# Designing a minibinder against TrmB

The target is the sugar-specific transcriptional regulator TrmB from Haloferacales, possibly a single domain of it.

Target sequence: MVTTHADAANTPDAAAAEVDAETPMTQLPDGVSSPRAKLVYLYLATHGAVCEDALCDGLSMKRISLYSILKTLREAGHVEKLDGRYALV

Starting binder sequence: MYLNKSPKEVADDFKRSIVNMIFEKLGIKIDDYGKLDEEMRTSIKKVIIERLELNKSKMSKKAKKAVVDAVANALGDKEAKKMLLAAVN

Modelled complex:
């Protein structure tokens, strides 16, 4: 009964057989669909809350592309904007 | 960690724990890296470089070189080698 949310540190390590293939190394939820959006997501997972300039510089992405990606990620509920910074929800 | 590991062991660990994880998150096979457009390849390289910079203090000079060579070879990208060398200086 350790189906508590991701915040929990309790991972049943020995009985992973049925949660196998656990992550086809290729798949993410539909809410993060493009490889560029996945890179933005990964960057935020690594750095926490960062401003748009940090994302542009860190990923070498054009600002127009980044703005579109951030808008999509916010609309999908994966990213929030707080005090000029973007972070994963 | 990297302490007391041979340069080859450090390179294998970095590839497994960092590089392979990044490609798994993106849903891209590392063999398909060369098919990506230039902006996407550059973004991926910058993420890898950042992880190298965060871990380089734990690496000997020989291990740094082994990591750079192993990553550049895995990507098949000569520009990556230059960028990675600059990152470990």
């Amino acid at each position: 009964m350790v189906t508590t949310h991701a915040d929990a540190a309790n991972t049943p390590d020995a009985a992973a057989a049925e949660v196998d293939a656990e992550t086809p190394m290729t798949q993410l939820p539909d809410g993060v669909s493009s490889p560029r959006a996945k890179l933005v997501y990964l960057y935020l997972a690594t750095h926490g809350a960062v401003c748009e300039d940090a994302l542009c510089d860190g990923l070498s992405m054009k600002r127009i592309s980044l703005y579109s990606i951030l808008k999509t990620l916010r609309e999908a509920g994966h990213v929030e904007k707080l005090d000029g910074r973007y972070a994963l929800v | 960690m990297y302490l007391n590991k041979s340069p080859k062991e450090v390179a294998d660990d970095f590839k497994r724990s960092i590089v392979n994880m990044i490609f798994e998150k993106l849903g891209i096979k590392i063999d398909d890296y060369g098919k990506l457009d230039e902006e996407m390849r550059t973004s991926i390289k910058k993420v890898i470089i950042e992880r190298l910079e965060l871990n380089k203090s734990k690496m000997s000079k020989k291990a740094k070189k082994a990591v750079v060579d192993a990553v550049a070879n895995a990507l098949g990208d000569k520009e990556a080698k230059k960028m990675l060398l600059a990152a470990v200086n």

All structures and binding effects described here, however plausible, are computed predictions rather than measurements.

## 1. K25I

Binder K25, in helix 1, only grazes target M25, L28 and K38. Replacing it with isoleucine is predicted to stabilize the complex, and this mutant becomes the template, the design on which further substitutions are made. The binder repositions, with I25 resting against target L28 and its backbone hydrogen bonding to target K38. A branched hydrocarbon probably suits this largely nonpolar patch better than a positive charge beside another lysine.

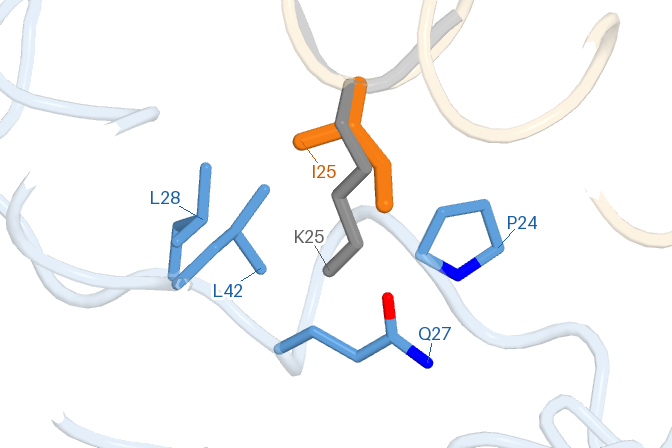
K25I near target P24, Q27, L28 and L42, with the old side chain in gray overlaid on the new pose, the new one in orange and the target in blue. Each close-up shows one of several predicted models, with close polar atoms joined by dashes; the discussion ignores those that don't recur across predictions.

## 2. I18T

Binder I18, also in helix 1, makes no lasting contact with the target. With threonine here, the mutant ranks worse and is set aside. T18 makes no lasting contact either, so the contacts do not explain the loss. The binder does move, perhaps because a smaller, more polar residue alters its internal packing.

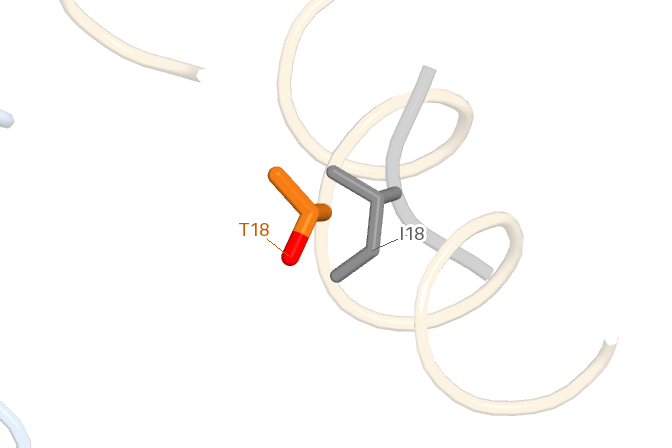
I18T, with no target residue close enough to be drawn.

## 3. E50S

In helix 3, binder E50 lies against target H47 and hydrogen bonds to it. Shortening it to serine gives a predicted gain, and E50S joins the template. S50 still touches H47, without the hydrogen bond. As the binder resettles, its I25 gains contact with target T26 and K38, and its I44 with target L39, while its R51 loses a hydrogen bond to target T46. The small side chain may let other parts of the interface fit more closely.

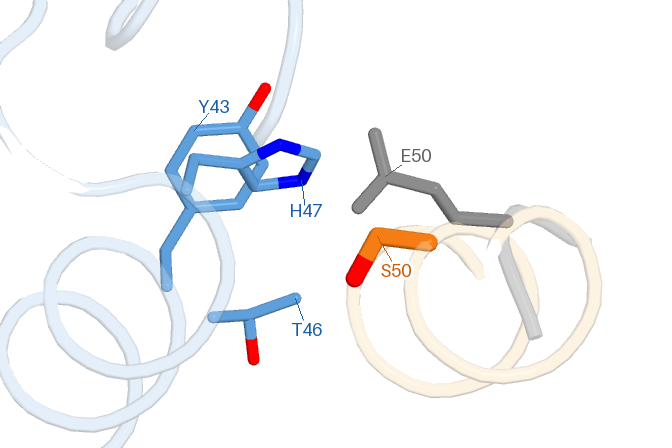
E50S beside target Y43, T46 and H47.

## 4. E39W

Binder E39, in helix 3, forms a salt bridge with target R36 and a hydrogen bond to the backbone of target K62. Tryptophan in its place is predicted to be strongly deleterious, so E39 stays. The mutant cannot be placed reliably on the target, leaving its contacts unknown. Losing the charge pair and adding a bulky ring could both contribute.

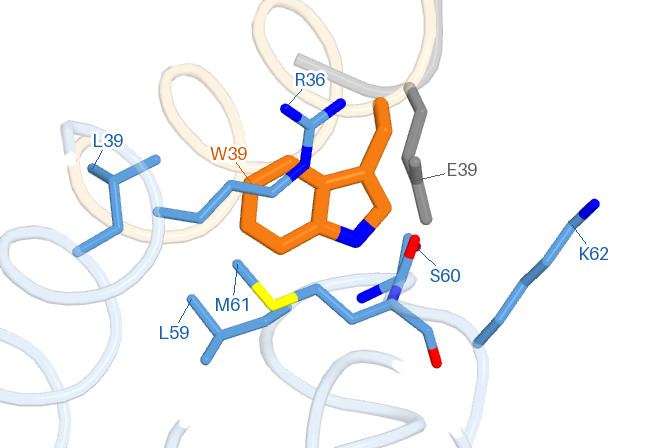
E39W superimposed on the template's pose, among target R36, L39, L59, S60, M61 and K62.

## 5. S43W

One helical turn along, binder S43 hydrogen bonds to the backbone of target L59. Substituting tryptophan brings a large predicted loss, and the template keeps serine. The ring contacts target R36, L39 and M61, but the serine's bond disappears, as do those from binder E39 and K46 to the target backbone. Bulk here probably prevents the close approach these bonds need, which added nonpolar contact does not repay.

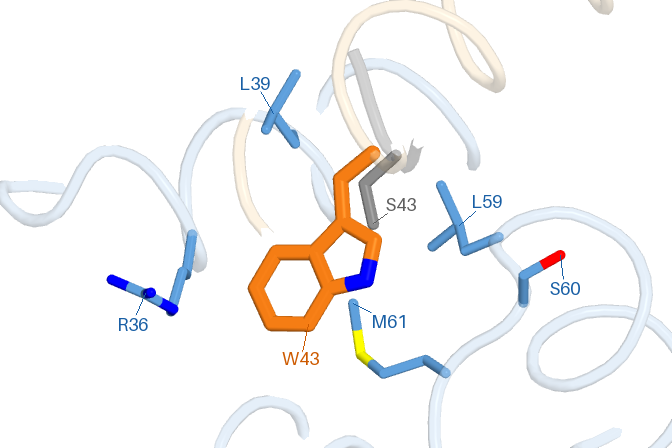
S43W with target R36, L39, L59, S60 and M61.

## 6. M21I

Binder M21, in helix 1, leans on target M25 and T26. The change to isoleucine is predicted to be neutral and is not carried forward. I21 retains only the M25 contact, while binder S50 gains a hydrogen bond to target H47. The site appears to tolerate either a flexible or a branched nonpolar side chain.

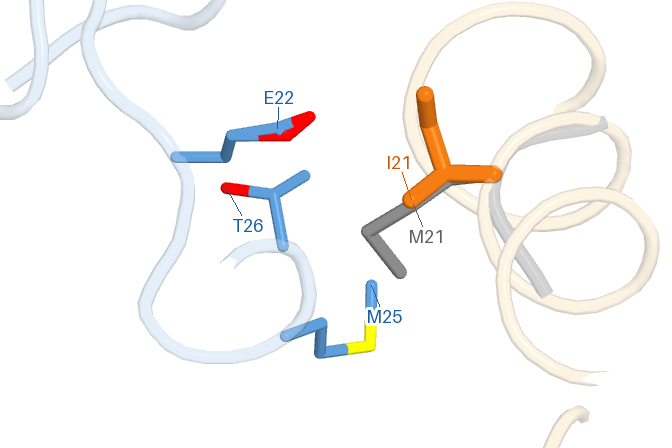
M21I near target E22, M25 and T26, with the old binder overlaid on the new pose.

## 7. R51Q

Binder R51, in helix 3, rests against target T46. The glutamine mutant ranks worse, leaving the template unchanged. Q51 hydrogen bonds to T46, but binder S50 loses its contact with target H47. Arginine's reach or positive charge may be worth more than the new bond.

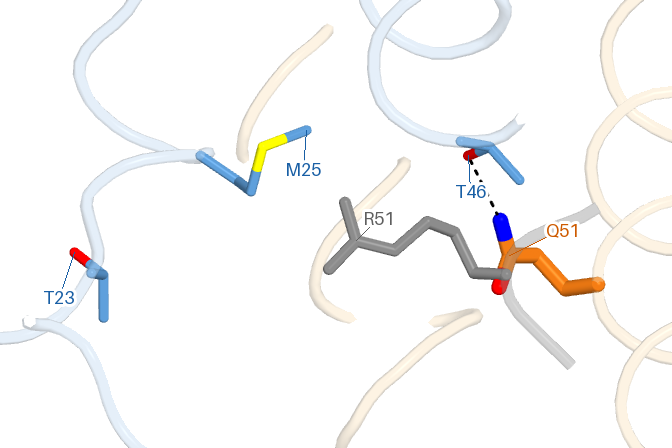
R51Q with target T23, M25 and T46.

## 8. R51E

Glutamate now replaces the same binder arginine, reversing the charge that lies against target T46. This is predicted to destabilize the complex greatly, and R51 is retained. E51 both touches and hydrogen bonds to T46, yet binder I25 loses target T26 and binder E39 loses its bond to target K62. The order of arginine, then glutamine, then glutamate suggests a preference for positive charge, possibly owing to the acidic target loop carrying D20 and E22.

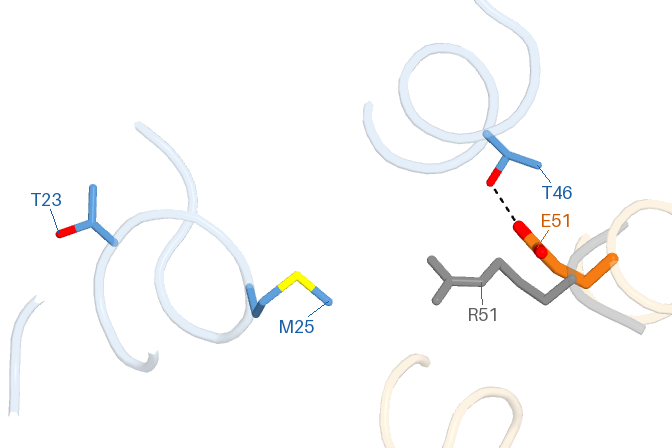
R51E with target T23, M25 and T46.

## 9. I28G

Binder I28 sits in a loop, against target P35. Removing its side chain with glycine causes a large predicted loss, so isoleucine remains. G28 has no stable target contact, and the binder moves. Its I25 picks up target L39 but loses T26, L28 and the hydrogen bond to K38. The isoleucine probably braces the loop and neighboring helix, whereas glycine leaves a gap and adds flexibility.

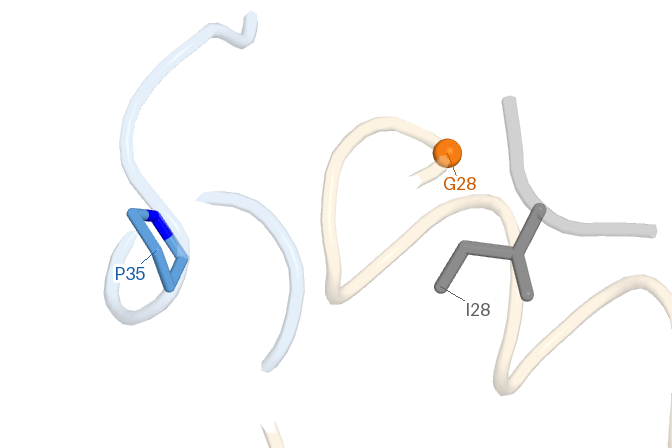
I28G beside target P35.

## 10. K46E/S50T

In helix 3, binder K46 hydrogen bonds to target S60 and the D57 backbone while lying along G58 and L59; binder S50 touches target H47. With glutamate at 46 and threonine at 50, the mutant ranks far worse and is dropped. E46 keeps only the G58 contact, while T50 touches target T46 and H47 and bonds to the latter. Glutamate cannot donate a hydrogen bond to a backbone carbonyl as lysine can, a plausible cause, although the two effects are not separated.

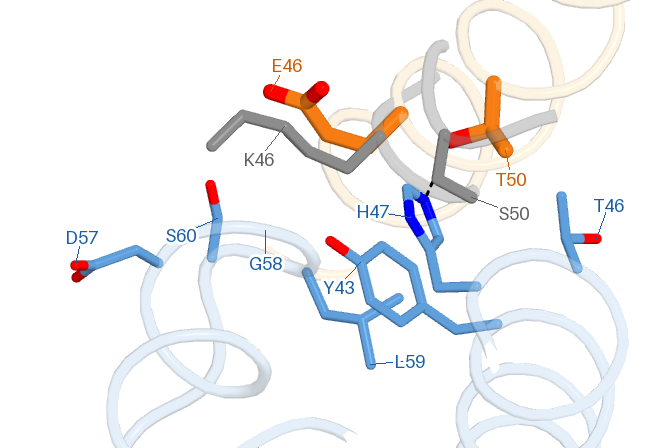
K46E/S50T facing target Y43, T46, H47 and D57 through S60.

## 11. Y2K/E39I

Binder Y2, in a loop, has no persistent target contact, whereas binder E39 engages target R36 and the K62 backbone. Changing them to lysine and isoleucine is predicted to be highly deleterious, and neither substitution is kept. K2 finds no partner, and I39 merely brushes target R36 and S60 in an altered pose. As with E39W, the missing salt bridge is a likely cause, though Y2K may contribute.

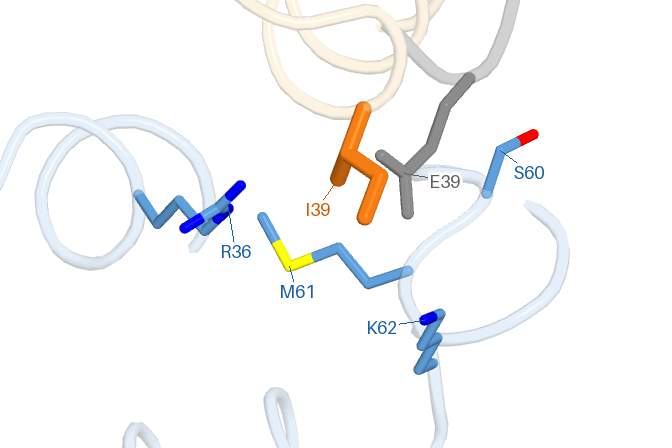
E39I near target R36, S60, M61 and K62.

## 12. R16M/K46I

Binder R16, in helix 1, hardly reaches target A16, while binder K46 holds the target stretch from D57 to S60. Methionine at 16 with isoleucine at 46 is predicted to destabilize the complex, so the template stands. In the shifted complex M16 has no regular contact, and I46 lies against target Y43, G58 and L59 without lysine's hydrogen bonds. Nonpolar contact seems an incomplete replacement for them, but the share due to R16M is unknown.

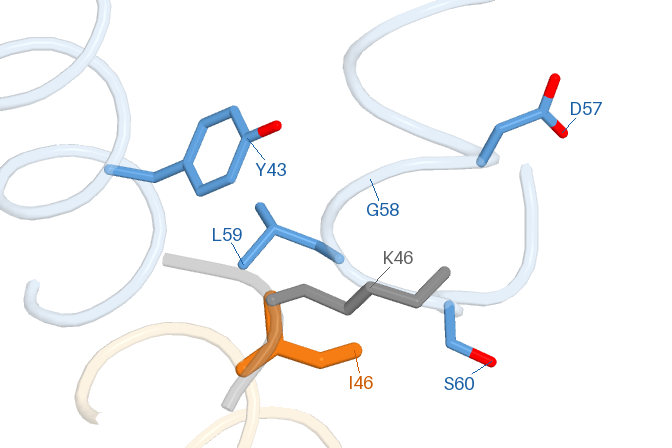
K46I with target Y43 and D57 through S60.

## 13. S50N

Binder S50, which touches target H47, becomes asparagine. The result is a predicted loss, and serine stays. N50 adds a hydrogen bond to H47, but binder I25 loses its packing against target K38, and binder R51 against target T46. Both glutamate and asparagine bond to this histidine and both rank below serine, suggesting that small size matters more here than the bond.

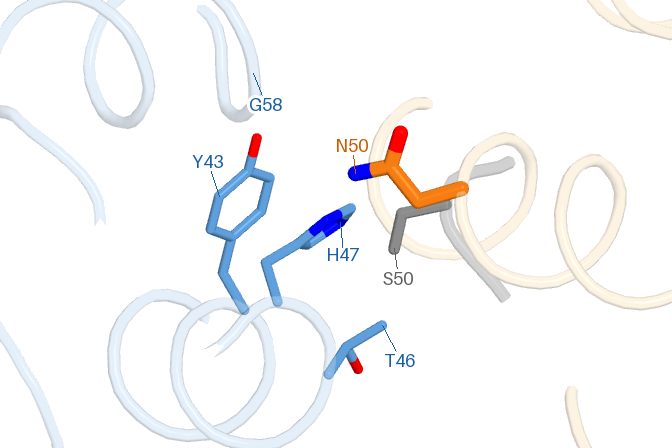
S50N among target Y43, T46, H47 and G58.

## 14. S43Q/V47I

In helix 3, binder S43 bonds to the target L59 backbone and binder V47 contacts target L39. Enlarged to glutamine and isoleucine, the pair ranks worse and is not adopted. Q43 bonds to the target S60 backbone instead, and I47 reaches target L39, L42 and Y43. The binder is displaced, its M40 and I44 leaving target L39 and its E39 losing the bond to target K62. Extra bulk at either position may lever the helix out of place.

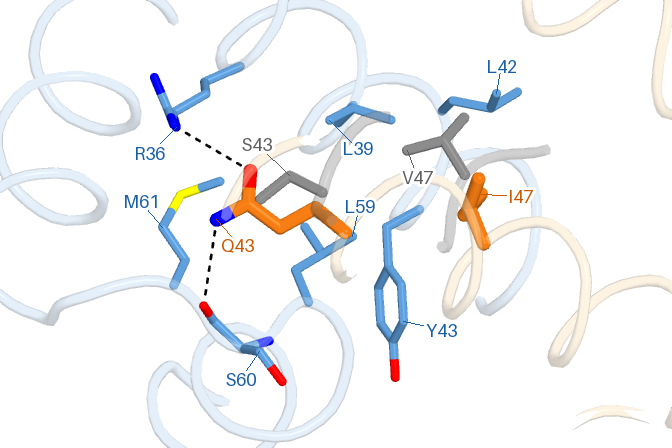
S43Q/V47I with target R36, L39, L42, Y43 and L59 through M61.

## 15. K46S

Serine replaces binder K46, whose long side chain spans target D57 to S60. The substitution is predicted to be deleterious, and the template keeps lysine. S46 touches target L59 and bonds to the G58 backbone, but the bonds to D57 and S60 are gone. This single substitution supports what the double mutants suggest: the position seems to need both length and a hydrogen bond donor.

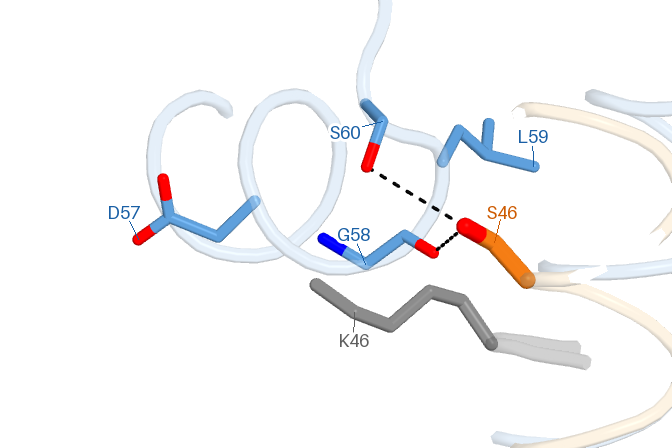
K46S beside target D57, G58, L59 and S60.

## 16. I25P/S43I

Binder I25 nestles among target M25, T26, L28, K38 and L42, with a backbone bond to K38, and binder S43 bonds to the target L59 backbone. Introducing proline and isoleucine, respectively, produces a large predicted loss, and both are discarded. P25 keeps only target M25, while I43 meets target R36 and L39. The binder moves, and its E39 and K46 lose their bonds to the target backbone. Proline may distort helix 1 and isoleucine may crowd position 43; either could account for the result.

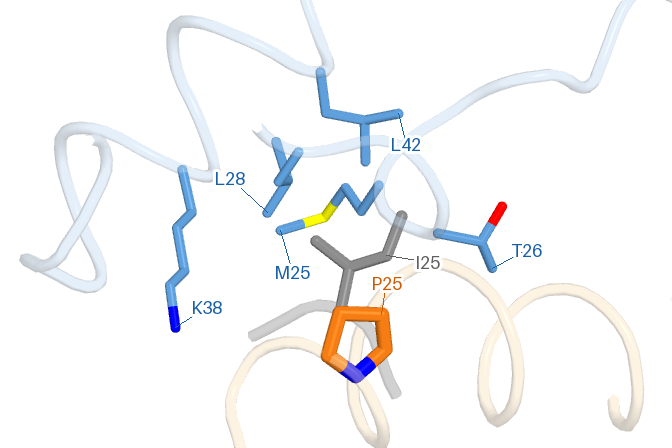
I25P among target M25, T26, L28, K38 and L42.

## 17. I18T/N55V

Neither binder I18 in helix 1 nor binder N55 in helix 3 has a lasting target contact. Threonine and valine at these positions are together predicted to be beneficial, and the mutant becomes the template. V55 rests on target A21 and E22, and T18 grazes A21. Binder S17 and M21 gain contact with target P24, and M21 with target L42, although some contacts lapse, including the bond from binder E39 to target K62. Closer engagement of the target loop around A21 is the likely reason. Since I18T alone ranks worse on an earlier template, valine may be responsible, but no mutant isolates it.

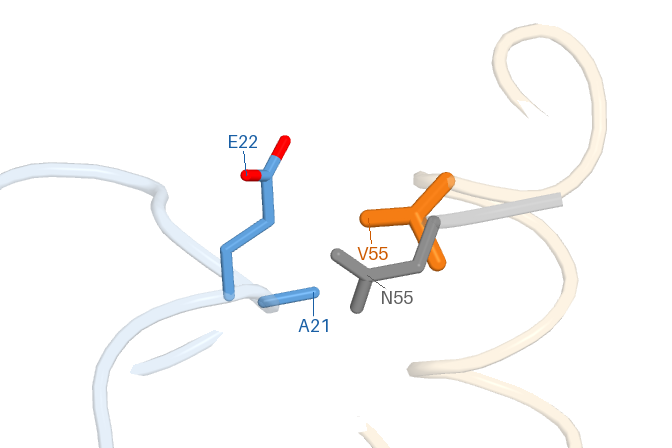
N55V beside target A21 and E22.

## The best design and what the target favors

The best design is I18T/K25I/E50S/N55V, which ranks far better than the start and has a confidently predicted interface.

Final binder sequence: MYLNKSPKEVADDFKRSTVNMIFEILGIKIDDYGKLDEEMRTSIKKVIISRLELVKSKMSKKAKKAVVDAVANALGDKEAKKMLLAAVN

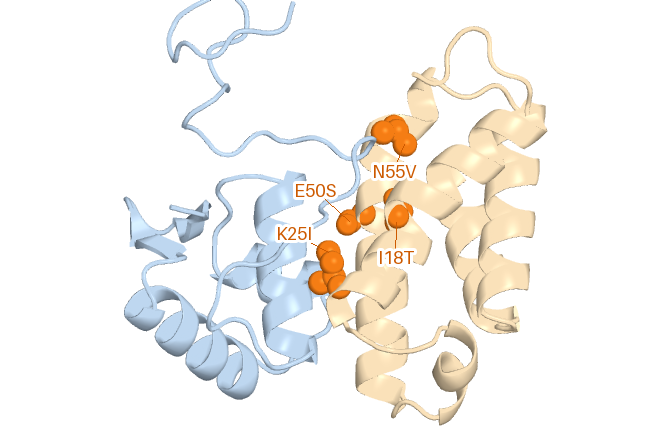
The whole final complex, with the target in pale blue, the binder in pale orange and the side chains that differ from the start as orange spheres.

The predictions favor nonpolar side chains at binder positions 21, 22, 25, 26, 40 and 47, covering the target surface formed by M25, L28, P35, L39 and L42. Isoleucine is preferred to lysine at 25, while 21 accepts methionine or isoleucine. Valine at 55, paired with threonine at 18, extends the modelled interface over target A21 and E22.

Around this core, the predictions favor specific polar partners. Binder D37 and E39 offer acidic groups to target R36, and binder K58 pairs with target E22, though of these only E39 is varied. Binder position 46 is best served by lysine, reaching target D57 and S60, and position 51 by arginine, which in the final design bonds to target T46 and the backbone of A21 and T23. Small serines suit binder positions 43 and 50, facing target L59 and H47.

In the binder, the predictions argue against removing the acid at 39, enlarging 43 or 50, neutralizing or reversing the charge at 46 or 51, and placing glycine at 28 or, less certainly, proline at 25. A new local contact often comes with losses elsewhere, so each substitution is best judged across the whole interface.